Researcher: The target is shikimate kinase from Oscillospiraceae: MGTRIIVCGLNGTGKSTLGKALSKKLGFHFVDVEDLYFPETGMDDRYAFSRTREEVNRLLISRFQTYEDIVFSAVKGDYGGVMFDYCIILAAPKEVRLQRVKQRSFASFGGRVLPGGDLYEREKSFWGLVQSRQEYFVENWAATLRCPIIRVNTERSIGENVSFLAAQISC

The starting nanobody is: DVQLVESGGGVVQPGGSLRLSCVASGYTISEYIQGWYRQAPGKEREKVAHILITGFALYADSAKGRFTISRDESKNTVYLQMNSLRPEDTAAYYCRARTNSGRLGYWGQGTLVTVSS

Computed backbone of the complex, before any changes:
């Protein structure tokens, strides 16, 4: 049985960025839960359509059956039928997280997420969600795990964090 | 086609060292995840060490600090240097080559390591 790593944390902590870099360092398959929820539709708003939680669970289980070694990124890992060997929790200050969320949305949608744009109200609602969530949202789920938990501050460089994490992983 | 042949096992006293070799044929070792596994009498086979396609090595907790996996692409050979051996390291040691999918893999025949006074 291979090694299964979750990279988790609140929105804007850099889960996908760090998870991709770690997976590249280790030669692991990378899965981002956002890609499971929001398949490519050919439309100019990938978030217009979402899979159900049940569909995402089935897709995630299938990935774990296909690939031995996986890095999975999600806010938290409460997906049924899936167990992890390592849990990596990312943290960053709220204002840093909000800024990263805003930058990423603007890079994806441009003026559509600015005042007057057609996606602005959805974006404001998401900022509210990011601001309202507390670290216990992730930590309460992580407390149920029996695997090692490694906490990382993502204000350090990606390279430093990847090197540190790779040294902590056992097979 | 694909063949993995282990060698270097033997009897050694506690605290001793051994170097296991796994000579591969039918494939290029840098294209697969190479690993060492072991099986003690009455126990399930367990991972010992892996060297990933990227060249990065991973170790079981029981092996960290004592064992080193390496590969020599010019000889198409994977090694396990085992230092500070303990009686609980007594097992048959197996070389394995696999892809990340892990459904298909090749195994060697095994080489026996006995650590006893």
């Amino acid at each position: 049985m291979g090694t299964r790593i979750i990279v988790c944390g609140l929105n804007g902590t850099g889960k996908s960025t760090l998870g991709k870099a770690l997976s590249k360092k280790l030669g692991f398959h990378f899965v981002d839960v956002e890609d499971l929820y929001f398949p490519e539709t050919g439309m100019d708003d990938r978030y217009a359509f979402s899979r159900t939680r049940e569909e995402v669970n089935r897709l995630l289980i299938s990935r774990f059956q296909t690939y031995e070694d996986i890095v999975f990124s999600a806010v938290k890992g409460d997906y049924g039928g899936v167990m992890f060997d390592y849990c990596i929790i990312l943290a960053a200050p709220k204002e840093v997280r909000l800024q990263r969320v805003k930058q990423r949305s603007f890079a994806s949608f441009g003026g559509r997420v600015l005042p007057g744009g057609d996606l602005y109200e959805r974006e404001k609602s998401f900022w509210g969600l990011v601001q309202s969530r507390q670290e216990y949202f992730v930590e309460n789920w992580a407390a149920t795990l029996r695997c090692p938990i490694i906490r990382v501050n993502t204000e350090r460089s990606i390279g430093e964090n990847v090197s540190f994490l790779a040294a902590q992983i056992s097979c | 086609d694909v063949q993995l042949v282990e060698s270097g096992g033997g009897v050694v006293q506690p605290g001793g060292s051994l170097r296991l070799s796994c000579v591969a044929s039918g494939y290029t070792i840098s294209e697969y995840i190479q690993g060492w596994y072991r099986q003690a009498p009455g126990k399930e086979r367990e991972k010992v060490a892996h060297i990933l396609i990227t060249g990065f090595a991973l170790y079981a907790d029981s092996a960290k600090g004592r064992f080193t996996i390496s590969r020599d692409e010019s000889k198409n050979t994977v090694y396990l240097q085992m230092n500070s051996l303990r009686p609980e390291d007594t097992a048959a040691y197996y070389c394995r080559a696999r892809t990340n999918s892990g459904r298909l893999g090749y195994w060697g025949q095994g080489t026996l390591v006995t650590v006893s006074s």

Modeller: Structures and binding outcomes alike are computer predictions here, not measurements.

Researcher: Numbering each chain sequentially, what happens with L52→Y and R98→D? In the nanobody's CDR2, L52 rests against target L26, while R98 in CDR3 forms salt bridges with target E68 and D69.

Modeller: The calculation strongly disfavors this mutant, and no reliable binding arrangement emerges. Aspartate beside two acidic residues would turn attraction into repulsion, though the bulkier tyrosine could also be responsible.

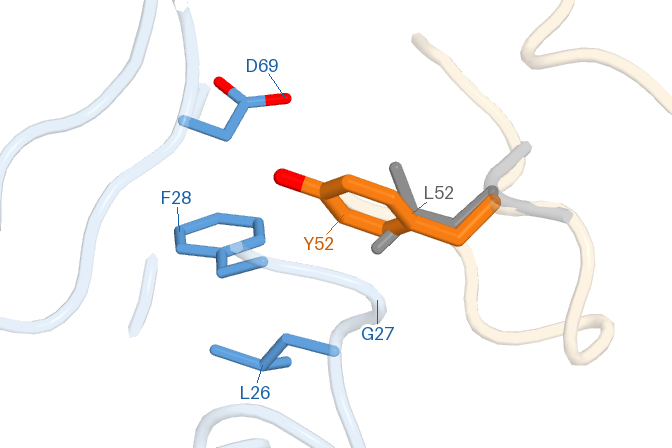
L52→Y near target L26, G27, F28 and D69, with the old side chain gray, the new one orange and target residues blue. Each close-up shows one of several predicted models, with close polar atoms joined by dashes; some don't hold up in repeat predictions, and the text doesn't count them.

Researcher: What about T54→S with N100→L? T54 in CDR2 only grazes target K24, K25 and G27. N100 in CDR3 hydrogen-bonds to the backbone of target E68 and D69.

Modeller: The predicted effect is strongly negative, and the model cannot place the nanobody with confidence. Leucine has no side-chain hydrogen bonds to offer that backbone, a plausible cost, but the serine's share is unknown.

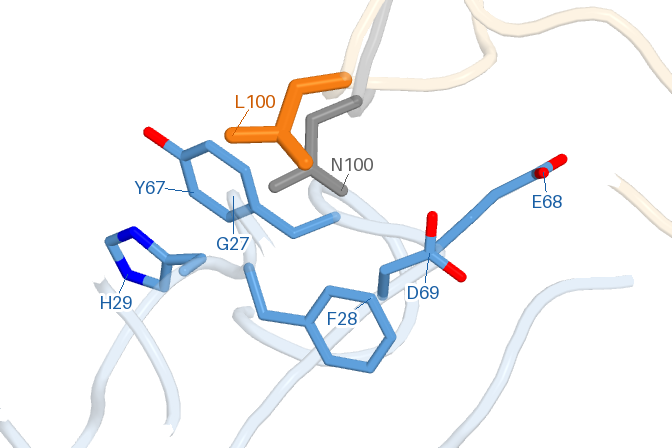
N100→L beside target F28, E68 and D69.

Researcher: R96 in CDR3 also has a salt bridge to target E68. How does R96→Q fare?

Modeller: Predicted binding is about unchanged, so the starting design remains the current lead. Glutamine makes no lasting target contact, while the nanobody's N100 gains packing against target D69. This salt bridge seems dispensable, perhaps because R98 already pairs with E68.

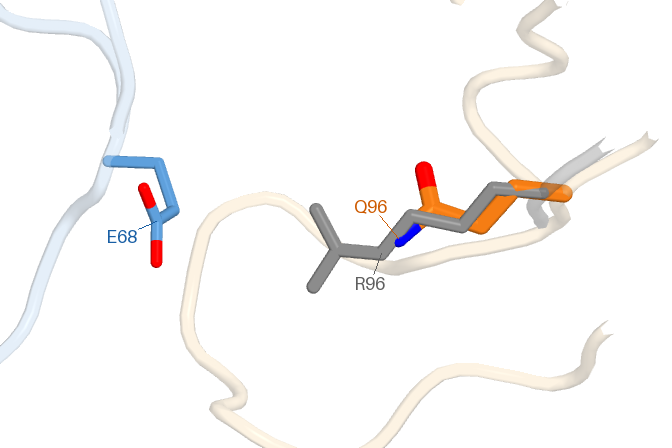
R96→Q near target E68.

Researcher: And R96→W at that same site, together with H50→Y? H50, in CDR2, just brushes target C171.

Modeller: That mutant is expected to be a much weaker binder, with no dependable pose. Since glutamine is tolerated at 96, crowding by one or both larger rings is a likelier cause than the lost charge alone.

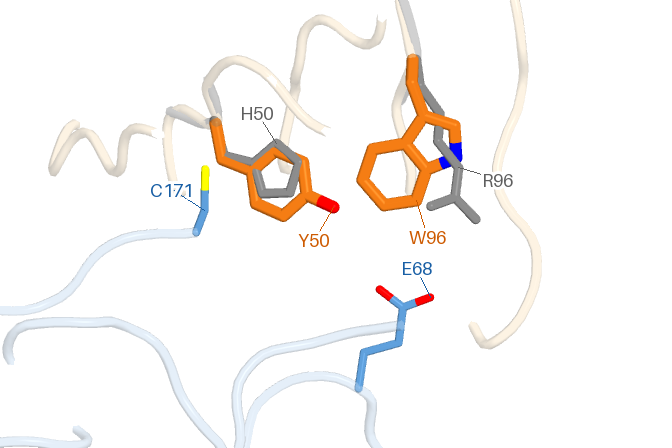
H50→Y and R96→W with target E68 and C171.

Researcher: Take F56→W and R98→Y. F56 in CDR2 lies against target K25, L26 and A166, and R98 pairs with the acidic E68 and D69.

Modeller: The pair is computed to be highly unfavorable, and the placement becomes uncertain. Tyrosine gives up the salt bridges, and tryptophan may be too large for the phenylalanine's site. Either could account for it.

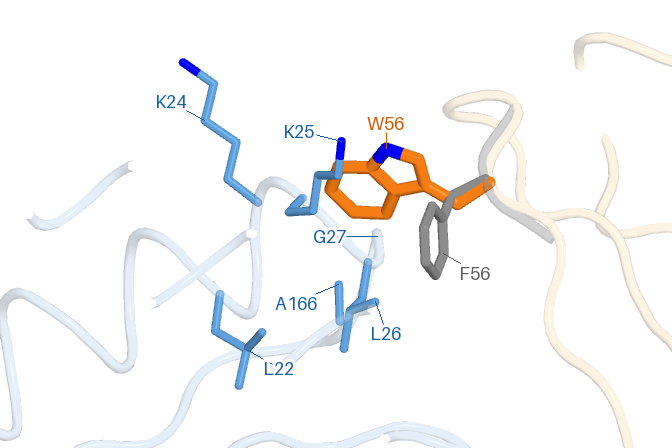
F56→W among target K25, L26 and A166.

Researcher: What do T54→V and G102→Y do? T54 has only its light contact around target K25, and G102 in CDR3 hardly reaches target E68.

Modeller: The predicted effect is positive, and this becomes the current lead. Y102 packs against target Q65, T66 and E68 and makes a backbone-to-backbone hydrogen bond with T66, while V54 only skims K25. The pose shifts, trading contacts with target C171 for others at G2 and F28. The added CDR3 contact may explain the gain, though neither substitution is isolated.

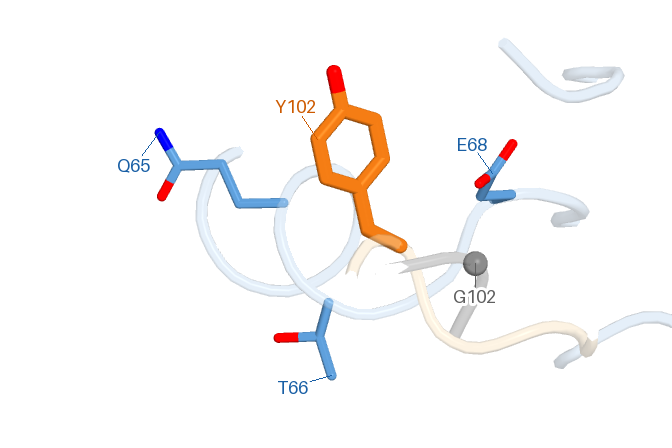
G102→Y alongside target Q65, T66 and E68.

Researcher: Next door, S101 makes only glancing contact with target T66 and E68. What about S101→G?

Modeller: It is heavily disfavored by the calculation, which finds no convincing pose. Such faint contacts don't explain that. Possibly glycine makes the loop too flexible to hold this particular arrangement.

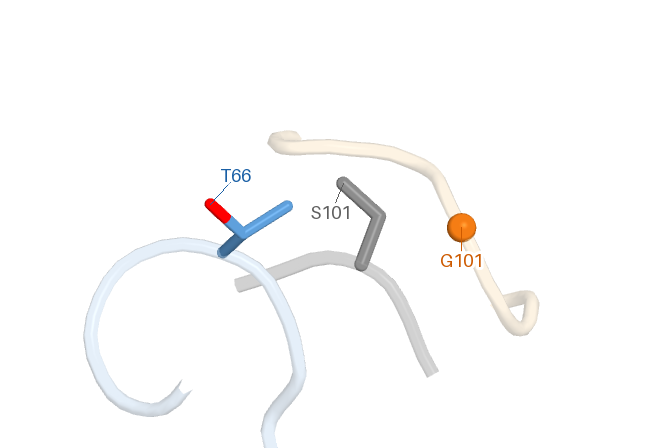
S101→G near target T66.

Researcher: How about I33→F with Y102→L? I33 in CDR1 lies at the edge of target D69, and Y102 covers target Q65, T66 and E68.

Modeller: Much weaker binding is expected, and the complex has no well-defined structure. Phenylalanine may overfill position 33, or leucine may fit poorly on that polar patch. The pair can't distinguish these.

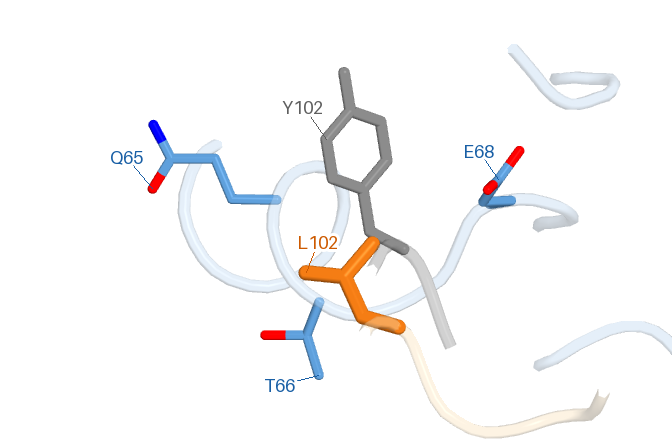
Y102→L beside target Q65, T66 and E68.

Researcher: And at those same two positions, I33→V with Y102→A?

Modeller: This mutant is expected to be a stronger binder and takes over as the current lead. V33 still only grazes target D69. A102 keeps the backbone hydrogen bond and packing with target T66, so the tyrosine ring appears unnecessary. V54 now rests on target L26, although R98 loses its salt bridge to E68. Smaller side chains may let the loops settle better.

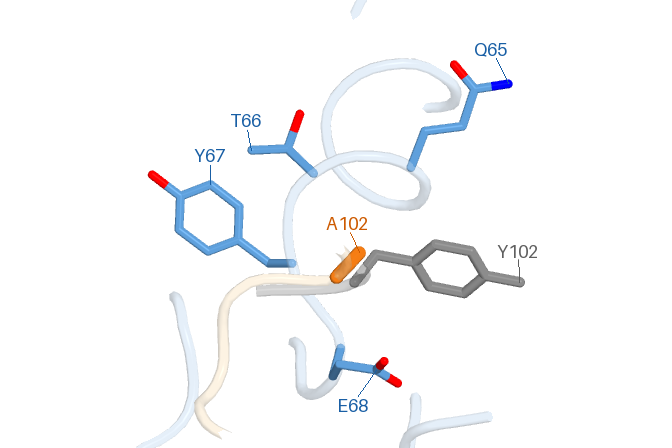
Y102→A with target Q65, T66, Y67 and E68.

Researcher: Consider Y59→R and N100→Y. Y59 in CDR2 now scarcely meets target S170 and C171, while N100 bonds to the backbone of target E68 and D69 and packs against D69.

Modeller: The predicted effect is sharply negative, with no trustworthy pose. Tyrosine probably cannot reproduce asparagine's short-range hydrogen bonds in that space, but the arginine may contribute too.

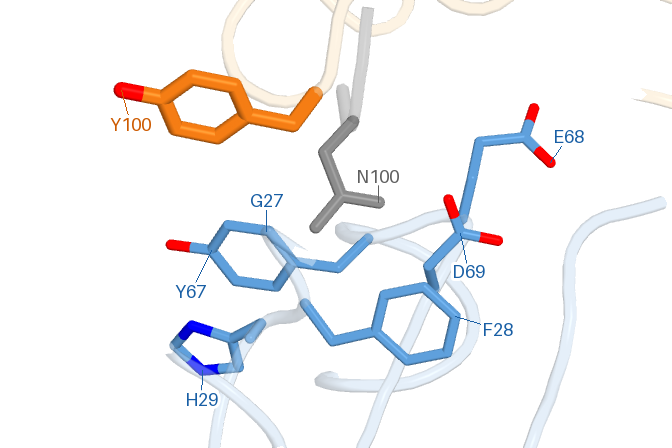
N100→Y near target F28, E68 and D69.

Researcher: What about N100→G there, along with V54→S? V54 sits against target L26.

Modeller: The calculation disfavors this by a wide margin and settles on no clear arrangement. Glycine removes the side chain facing the target's backbone, and serine offers L26 less nonpolar surface. Both are possible costs.

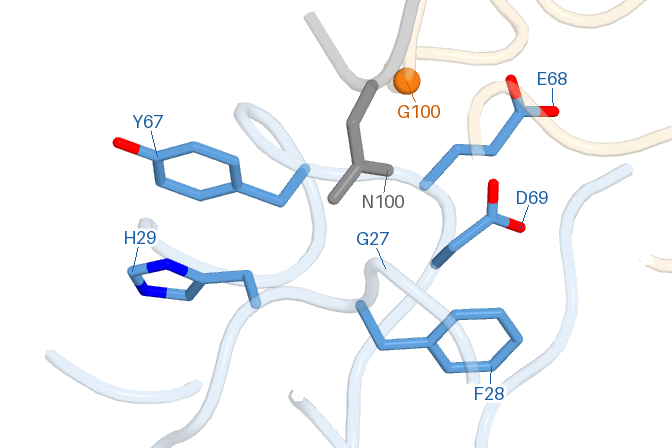
N100→G near target H29, E68 and D69.

Researcher: How do H50→F and R96→H compare? In the current lead, H50 lightly touches target M1, and R96 pairs with target E68.

Modeller: They are computed to be very unfavorable. Neither new side chain keeps a steady hold on the target. The salt bridge looked expendable earlier, so the lost contacts explain little. Ring shape at either site, or lost polarity at 50, may matter more.

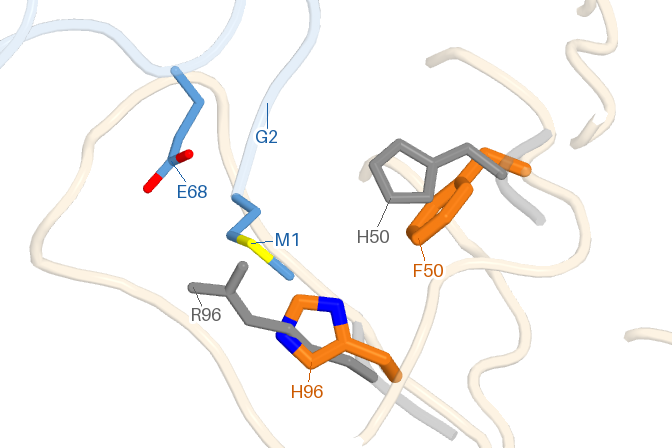
H50→F and R96→H with target M1, G2 and E68.

Researcher: Then R96→K with N100→I, at the residues holding target E68 and D69?

Modeller: A far weaker binder is predicted, without a reliable pose. Lysine preserves the charge, so suspicion falls on the branched, nonpolar isoleucine. Every replacement of N100 so far has fared badly, though always alongside another substitution.

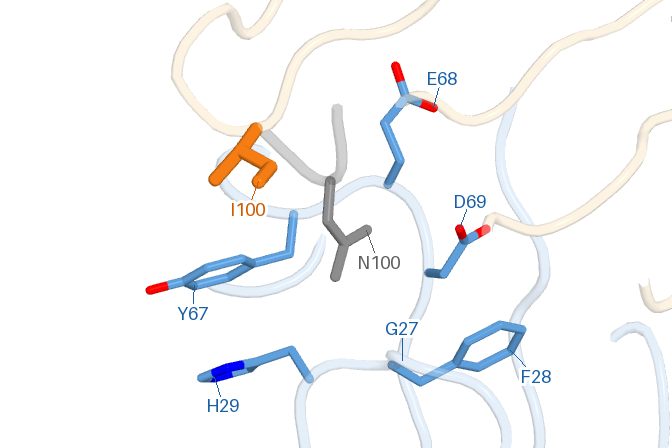
N100→I beside target F28, E68 and D69.

Researcher: What happens with L52→T and V54→D? Both old residues lean on target L26, and L52 also reaches F28.

Modeller: The predicted effect is strongly positive, making this the current lead. T52 keeps the contact with L26, and D54 just reaches target K24. The pose shifts, bringing the framework's Y37 and K47 onto target E68 through a hydrogen bond and a salt bridge. The smaller threonine may permit a better seating, and aspartate suits the nearby lysines, but their separate effects are unknown.

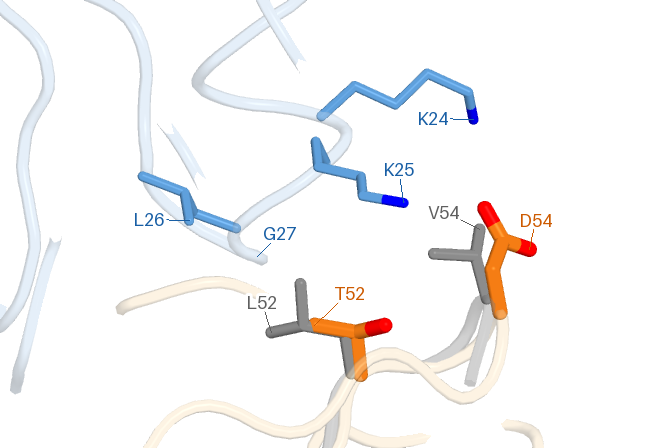
L52→T and V54→D with target K24, K25, L26 and G27.

Researcher: In this pose, S101 packs against target F28, H29 and D69 and bonds to the backbone of E68 and D69. What does S101→G do here?

Modeller: Here it is favored by the calculation and joins the current lead. G101 forms backbone-to-backbone hydrogen bonds with target G27, E68 and D69. N100 gains packing on target F28, and R103 pairs with E68 as Y37 and K47 let go of it. With position 101 now pressed against the target, removing its side chain probably lets the backbones meet. That would explain why the same substitution fares so differently in the earlier pose.

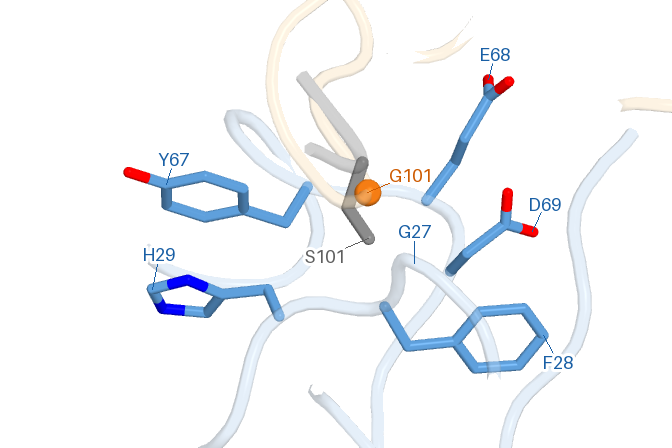
S101→G among target G27, F28, E68 and D69.

Researcher: What about D54→R with L58→M? D54 now has a salt bridge to target K24, and L58 in CDR2 nestles among target L26, F28, I169 and C171.

Modeller: Predicted binding is much weaker. R54 bonds to the backbone of K24 and lies against L26, while M58 retains only F28 and I169. The pose shifts, and the nanobody's K47 loses its salt bridge to target D69. Reversed charge beside a lysine and less complete hydrophobic packing could both contribute.

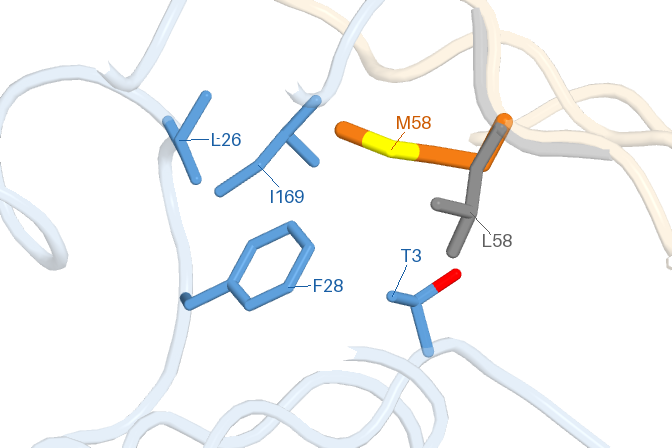
L58→M near target T3, L26, F28 and I169.

Researcher: And G101→N, where glycine bonds to the backbone of target G27, E68 and D69?

Modeller: That is computed to be unfavorable. N101 merely brushes target Y67, the backbone bonds disappear, and N100 comes away from target G27 and F28. Y37 and K47 return to target E68, as they sit with serine at 101. A side chain here seems to prevent the close approach glycine allows.

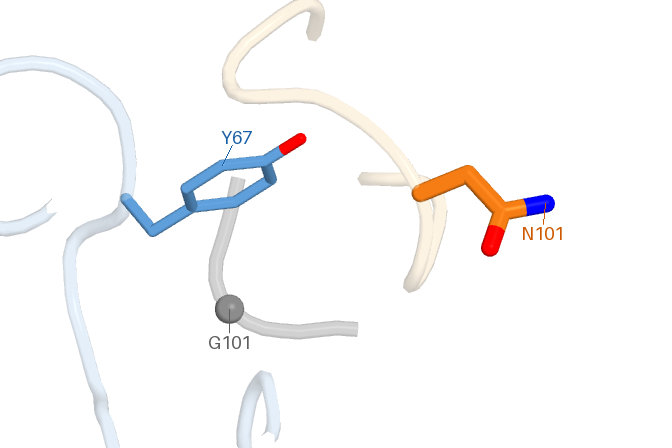
G101→N near target Y67.

Researcher: N100 in the current lead rests on target G27 and F28. How does N100→T fare?

Modeller: The predicted effect is neutral, so asparagine stays. Threonine keeps the same packing, while the nanobody's F56 adds contact with target L26 and W107 with M1. In this arrangement, position 100 apparently supplies packing that another small polar residue can match.

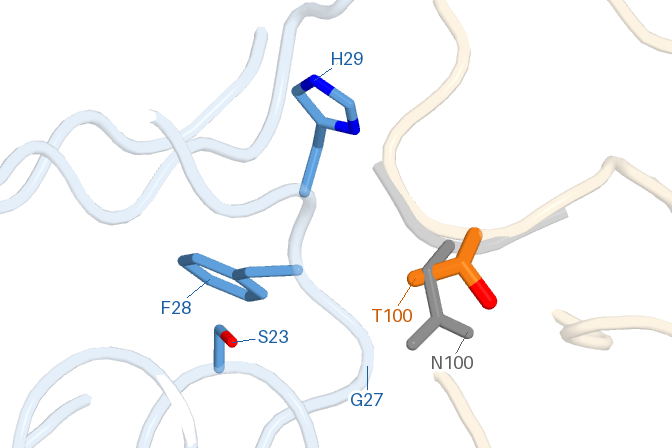
N100→T beside target S23, G27, F28 and H29.

Researcher: Which design is best overall?

Modeller: The one carrying I33→V, L52→T, T54→D, S101→G and G102→A. It is expected to be a much stronger binder than the start, and its interface is modelled with confidence. Its sequence is: DVQLVESGGGVVQPGGSLRLSCVASGYTISEYVQGWYRQAPGKEREKVAHITIDGFALYADSAKGRFTISRDESKNTVYLQMNSLRPEDTAAYYCRARTNGARLGYWGQGTLVTVSS

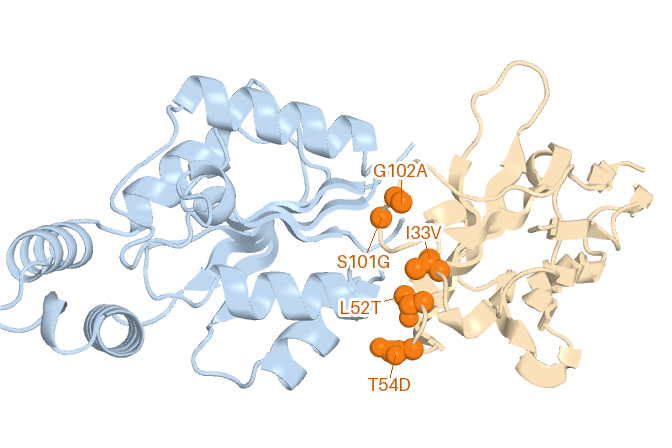
The final complex, with the target pale blue, the nanobody pale orange and side chains that differ from the start as orange spheres.

Researcher: So what does this target want from a binder?

Modeller: The predictions favor nonpolar packing from CDR2, with F56 against target K25 and A166 and L58 among L26, F28, I169 and C171. Beside these, they favor a small threonine at 52 on target L26 and an acidic residue at 54 facing K24, a combination only assessed together. The nanobody's Y59, D61 and K64 add hydrogen bonds at target S170 and C171.

The acidic target pair E68 and D69 is met by positive charges from K47, R96, R98 and R103, although R96 looks dispensable in the starting pose. CDR3 does best lying close, with asparagine or threonine at 100, alanine at 102, and glycine at 101 pairing with the target's backbone. That glycine is favored only after the CDR2 substitutions reseat the nanobody.

The calculations argue against a side chain at 101 in that final pose. Less certainly, since these come in pairs, they argue against removing the charge at 98, arginine at 54, large nonpolar residues or glycine at 100, and bulkier rings at 33, 50, 52 or 56.